The target is a RidA family protein from Pseudomonadota.

Target sequence: MDQTLYLSGQVGLIPGTQKLIPGGIAEETRQTMDNIRQVLSAYSYELNDVVKCTVFLNDMKDFPAFNEAYKRYFQSGHLPARSTVGVSGLAMNAKVEVECFAAK

Starting minibinder: EERRFDDRFEVDVFEDGDETTYIFRFYDKDGKLPAREIVVLDPDSPYSRRELIAALAELLEAEDLMRRAGAPDEALRIVRKLIRRVARRLQ

Predicted structure:
């Protein structure tokens, strides 16, 4: 099965709600990545199938904490190509948004 | 090992065991925090074809950003060498 799955940008919404997880950038990053994992799973994809991510940070001062939480989701040899960009605002006042695509 | 080429560019090469990661950091005029960062694994990594295609796209973007910002030829040679190595694996 040689297909590409494009995921729209995800933010750290608590599943089943329209509320961001509290706790700051590290918690939002973890929730965002968990949300991506859940979407991938719904289409029978895994994080290991992700080939590229684009990250939007509302404040680039958050980059070190974002990166520490983000890196824990990917295995050695399968770190997707990544672009991280500072922006002047995200939906719902999120601190981070991550857009990925996967391929098998 | 990082190499700062001016106040606007940095290329960091991070080695962890057998893996090498290239990090291209682009700073704003203030030079204190990165405005953008591009990360790829070394082209000898066990990337699939689709991962190589995505890495190539990111490397081409990094090269374009560096060139537009007036990066020194030495810095451009680093990213261009990576581009050639990825392209070779895709042939």
């Amino acid at each position: 099965m040689d297909q590409t799955l494009y995921l729209s940008g995800q933010v750290g919404l608590i599943p089943g709600t329209q509320k961001l997880i509290p706790g700051g950038i590290a918690e939002e990053t973890r929730q965002t990545m968990d949300n991506i994992r859940q979407v991938l799973s719904a289409y029978s994809y895994e994080l290991n199938d992700v080939v590229k991510c684009t990250v939007f940070l509302n404040d680039m001062k958050d980059f070190p904490a974002f990166n520490e939480a983000y890196k824990r989701y990917f295995q050695s040899g399968h770190l997707p190509a990544r672009s991280t960009v500072g922006v002047s605002g995200l939906a719902m006042n999120a601190k981070v948004e991550v857009e990925c695509f996967a391929a098998k | 090992e990082e190499r700062r080429f001016d106040d606007r560019f940095e290329v960091d090469v991070f080695e962890d065991g057998d893996e090498t990661t290239y990090i291209f950091r682009f700073y704003d005029k203030d030079g204190k925090l990165p405005a953008r960062e591009i990360v790829v694994l070394d082209p000898d990594s066990p990337y699939s074809r689709r991962e190589l295609i995505a890495a190539l796209a990111e490397l081409l973007e990094a090269e374009d950003l560096m060139r537009r910002a007036g990066a020194p030829d030495e810095a451009l040679r680093i990213v261009r060498k990576l581009i050639r190595r990825v392209a070779r694996r895709l042939q």

Every structure here is computed, and every effect on binding is a prediction drawn from the modelled interface rather than a measurement.

We begin with three replacements in the binder: E37S, R50Q and A54S. On strand 4, E37 touches target F63, forms a salt bridge with R82 and pairs its backbone with T84. On helix 1, R50 reaches target D2, T4 and A103, while A54 rests against V51 and K52. This mutant is predicted to lose much of its affinity, so the starting design remains our reference. It cannot be placed reliably on the target. Losing both salt bridges could matter, but we cannot separate the three effects.

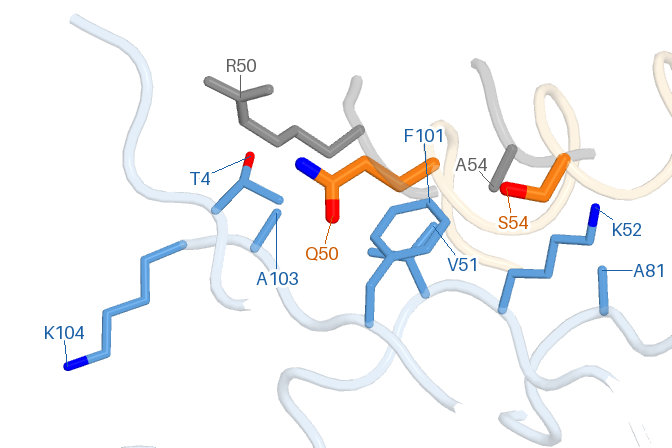
R50Q and A54S near target T4, V51, K52 and A103, with old side chains gray, new ones orange and target residues blue. Only one of the repeated predictions is pictured each time, with dashes for its possible hydrogen bonds; the text counts only contacts that most of the models share.

Next is P34Y, at a loop proline that only grazes target M60. The model suggests that this leaves affinity far lower, with no dependable binding arrangement. So faint a contact explains little; perhaps proline's rigid ring shapes the approach to strand 4.

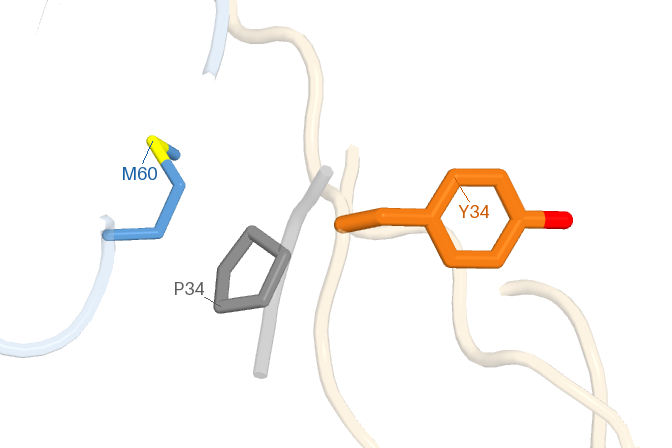
P34Y near target M60, overlaid on the reference pose.

Now we combine A35L, E37R and Y47F. A35 shares a backbone hydrogen bond with target G86, E37 pairs with target R82, and the loop residue Y47 hydrogen-bonds to the backbone of target L79. The prediction is a much weaker hit than the reference, with its position unresolved. Putting arginine opposite R82 could turn attraction into repulsion, though either companion may contribute.

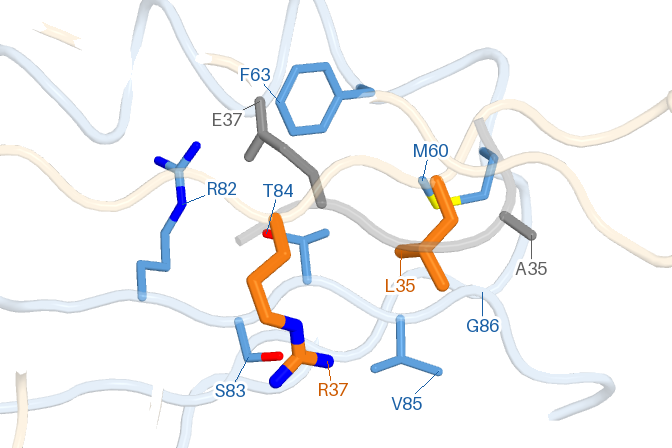
E37R and A35L near target F63, R82, T84 and G86, overlaid on the reference pose.

R36F changes a strand 4 residue lying against target V85. It may render the binder far less potent, and the model finds no convincing complex. Arginine's flexible chain possibly fits beside the valine where a rigid ring cannot.

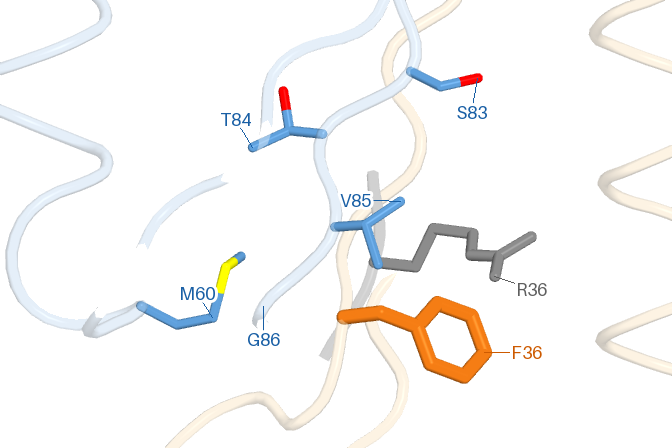
R36F near target T84, V85 and G86.

Consider L33F, Y47M and I53L together. In the binder's loops, L33 touches target K61 and Y47 bonds to target L79; I53, on helix 1, has no lasting contact. This mutant is expected to gain affinity, and it becomes the reference. F33 touches both M60 and K61, M47 and L53 make no consistent contact, and binder E19 loses a hydrogen bond to target S76. The ring's broader nonpolar surface may help, but no mutant tests it alone.

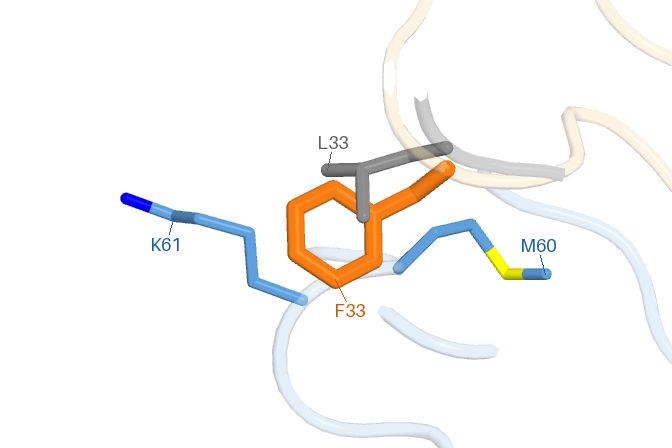
L33F beside target M60 and K61.

With E37W, we replace just the glutamate that meets target F63, R82 and T84. The model suggests that affinity ends up far below the reference, and it cannot settle on a placement. Tryptophan might seem a good neighbor for F63, but it is bulky and cannot form the salt bridge.

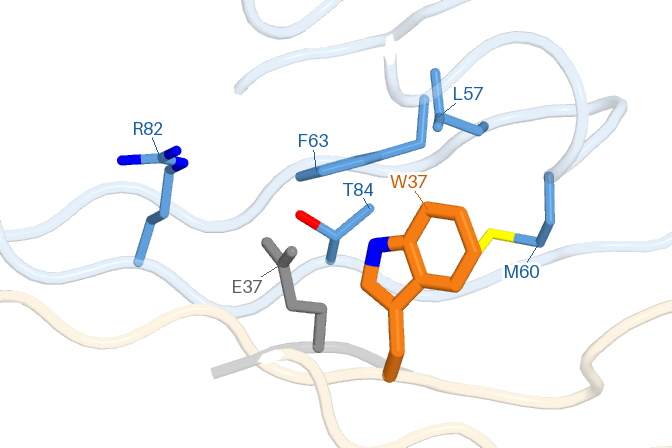
E37W near target F63, R82 and T84.

On strand 3, E19K reverses the charge of a residue that touches target S76 and hydrogen-bonds to the backbone of G77. We get a weaker predicted hit. K19 still touches G77, but the bond and the S76 contact are gone. This target loop probably prefers a hydrogen-bond acceptor, which lysine's side chain is not.

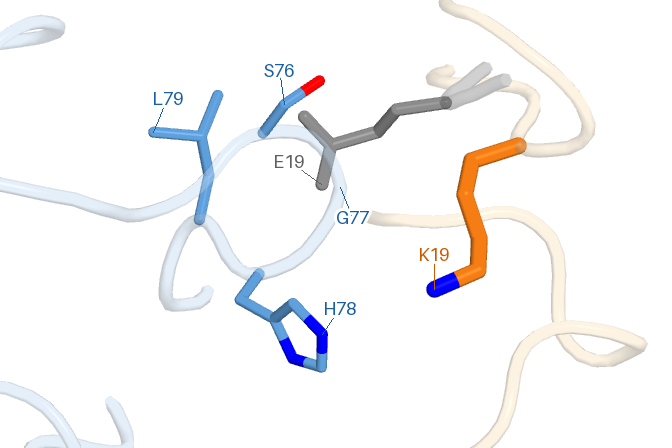
E19K beside target S76, G77 and H78.

P34K returns to the proline at the edge of target M60. It may leave the binder much less potent, again without a trustworthy pose. Two very different side chains now give the same result, which suggests that proline matters for the loop's shape.

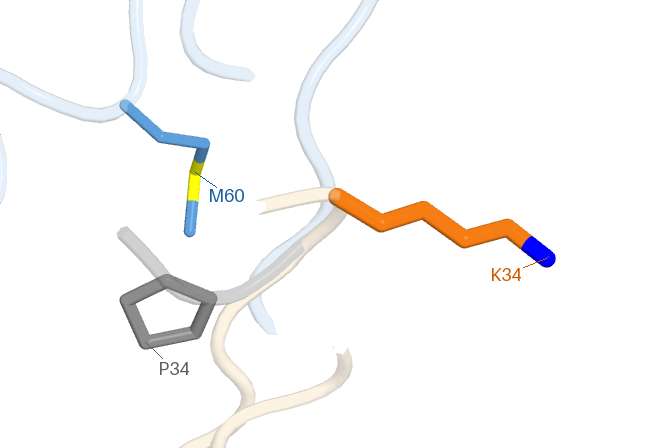
P34K near target M60, overlaid on the reference pose.

Along strand 4, we try E37G, I38F and L41N. E37 holds its salt bridge to target R82, I38 lies against target S83, and L41 against target G77. The mutant is predicted to lose affinity heavily, and its docking is uncertain. Glycine removes the charge and may loosen the strand, although the blame could be shared.

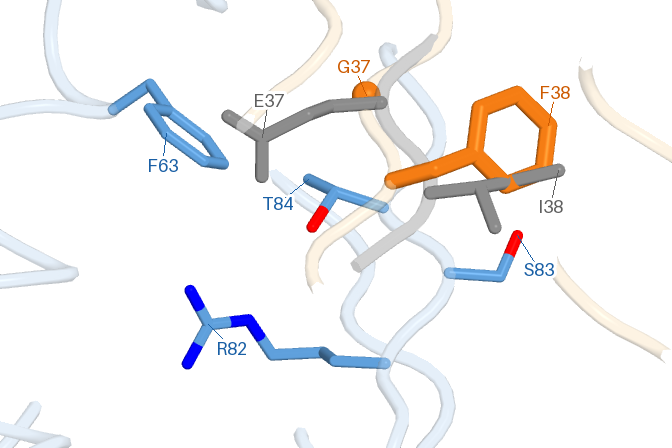
E37G and I38F near target F63, R82, S83 and T84.

Then come E19D, L41E and R50Q. In the reference, E19 meets target S76 and G77, L41 touches G77, and R50 rests on A103. The model suggests that affinity stays about where it was, so we keep the reference. D19 hydrogen-bonds to S76, E41 touches L79, Q50 keeps A103, and binder E37 gains a hydrogen bond to T84. Aspartate preserves an acceptor at 19, and the other two positions seem to tolerate polar residues, though gains and losses could cancel.

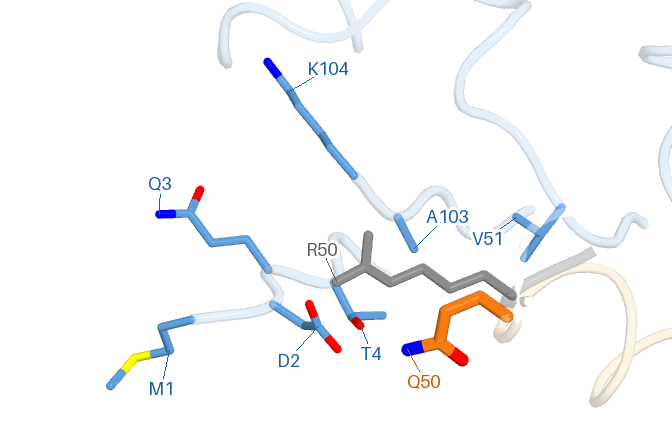
R50Q near target D2, T4 and A103.

L41F enlarges the strand 4 leucine next to target G77. This is a far weaker hit in the prediction, with no well-defined complex. Since glutamate was tolerated in the previous combination, the trouble may be the ring's rigid bulk beside the target loop.

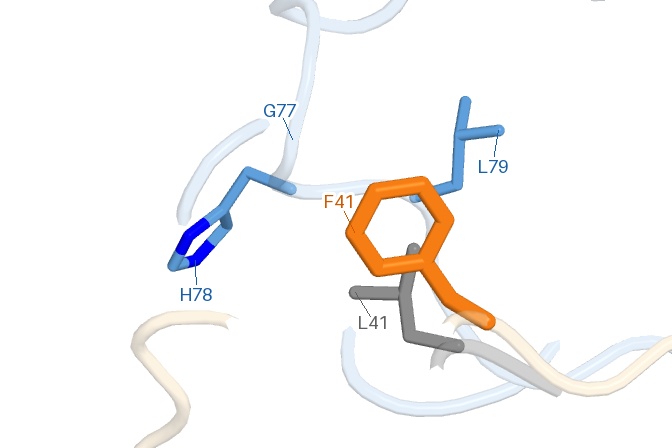
L41F near target G77, H78 and L79.

Now take A35P, L41I and A55L. A35 bonds through its backbone to target G86, L41 touches target G77, and A55, on helix 1, just brushes target A81. Together they may make the binder far less potent, and the model cannot seat it with any certainty. Proline lacks an amide hydrogen and often disrupts strand pairing, making it a suspect, but it is not tested alone.

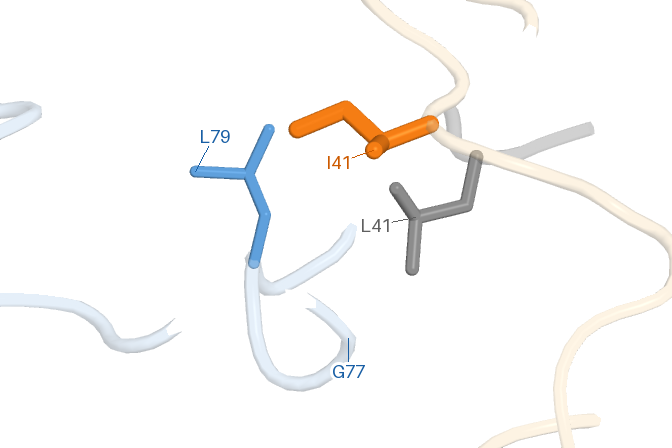
L41I near target G77 and L79, overlaid on the reference pose.

On helix 1, E58V replaces a glutamate that lies against target K52 and A81, with a salt bridge to K52 and a hydrogen bond to S83. The mutant is predicted to gain a great deal of affinity, and we adopt it as the reference. V58 keeps the packing against K52 and A81 without either polar bond. Binder E61 now hydrogen-bonds to S83, and E19 regains its bond to S76. A compact nonpolar residue probably suits A81 and the hydrocarbon stem of K52, sparing the cost of stripping water from a charge.

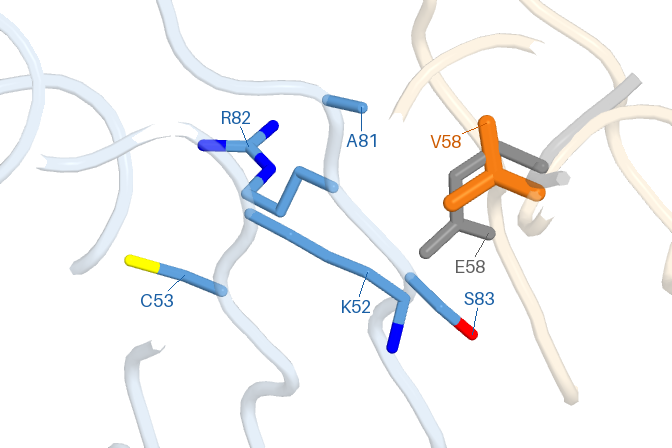
E58V beside target K52, A81 and S83.

Here is A35L by itself, at the alanine whose backbone pairs with target G86. The model suggests that it leaves affinity lower. The backbone bond survives and leucine adds no contact, so the contacts do not explain the drop.

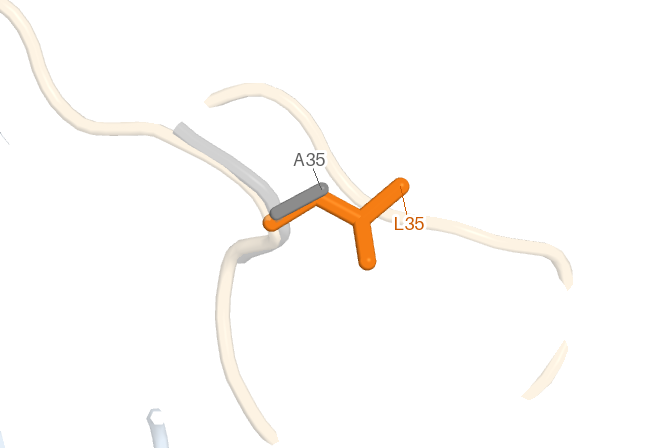
A35L, with no target residue close enough to draw.

K32L changes a loop lysine that has no persistent contact with the target. The prediction is a comparable hit, and the reference stands. Leucine does not engage the target either, so this position probably contributes little to the interface.

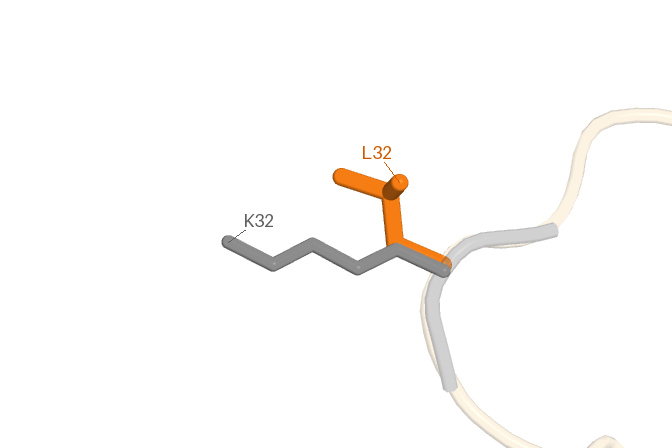
K32L, with no target residue close enough to draw.

V39E puts a charge on strand 4, where valine touches target R82 and pairs with its backbone. It may render the binder more potent, and we carry it forward. E39 retains both interactions and adds salt bridges to target K71 and R82, although binder E19 loses its S76 bond again. An acid likely complements these two positive side chains.

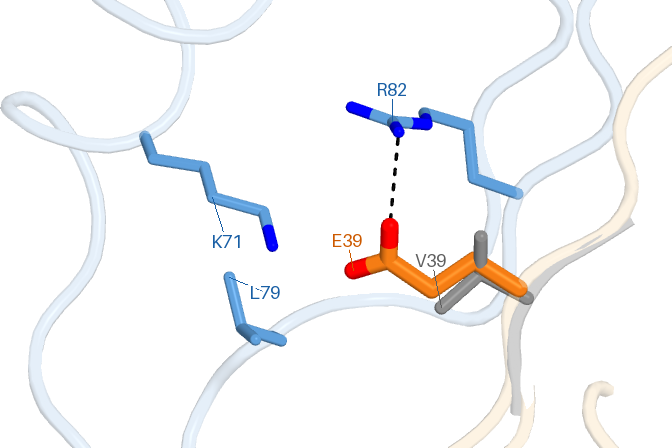
V39E beside target K71, L79 and R82.

R50V replaces the helix 1 arginine, which in this reference touches target D2 and A103 and forms a salt bridge with D2. The mutant is expected to keep roughly the same affinity, and we do not adopt it. V50 gives up D2 but touches V51 and A103, while binder E19 recovers its S76 bond. Nonpolar packing may make up for the salt bridge, or that bridge may be worth little.

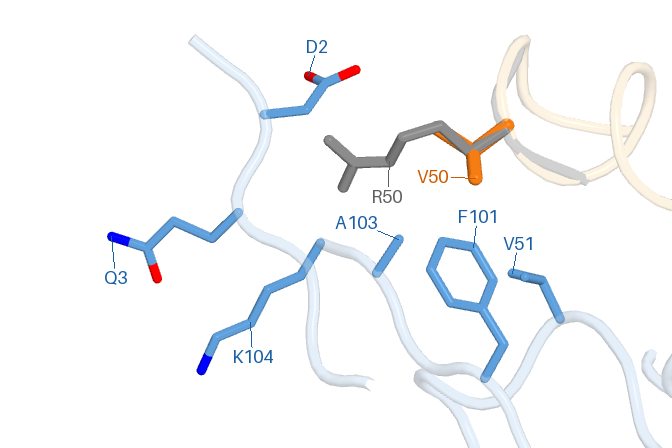
R50V near target D2, V51 and A103.

The best design overall therefore carries L33F, V39E, Y47M, I53L and E58V. It is predicted to bind far better than the starting design, through a confidently modelled interface.

Final sequence: EERRFDDRFEVDVFEDGDETTYIFRFYDKDGKFPAREIEVLDPDSPMSRRELLAALAVLLEAEDLMRRAGAPDEALRIVRKLIRRVARRLQ

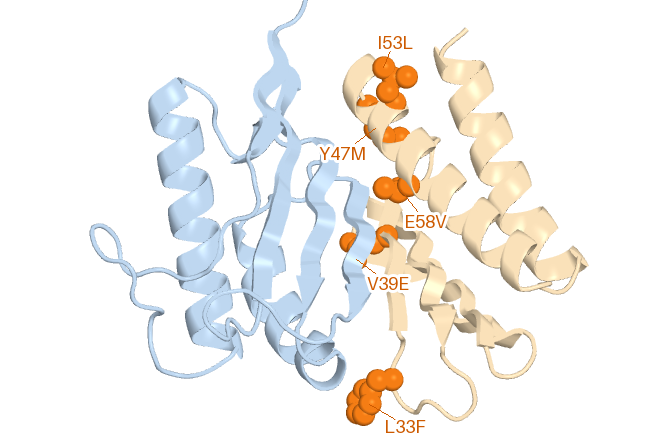
The whole final complex, with the target pale blue, the binder pale orange and the side chains that differ from the start as orange spheres.

What does this target want? The predictions favor a binder strand whose backbone at 35, 37 and 39 pairs with target G86, T84 and R82. They favor glutamates at 37 and 39, facing target R82 and, from 39, K71 as well. On the binder's helix, they favor a compact nonpolar residue at 58 against target K52 and A81, with E61 nearby to bond to S83. An acidic acceptor at 19 suits the target loop at S76 and G77. Phenylalanine at 33, against target K61, belongs to a favorable combination, while binder positions 32 and 50 look permissive.

The predictions also favor keeping binder P34, A35 and R36, and they argue against aromatic rings at 36, 37 and 41 or a lysine at 19. Charge has to be judged site by site: adding an acid at 39 improves predicted binding, and removing one at 58 improves it greatly.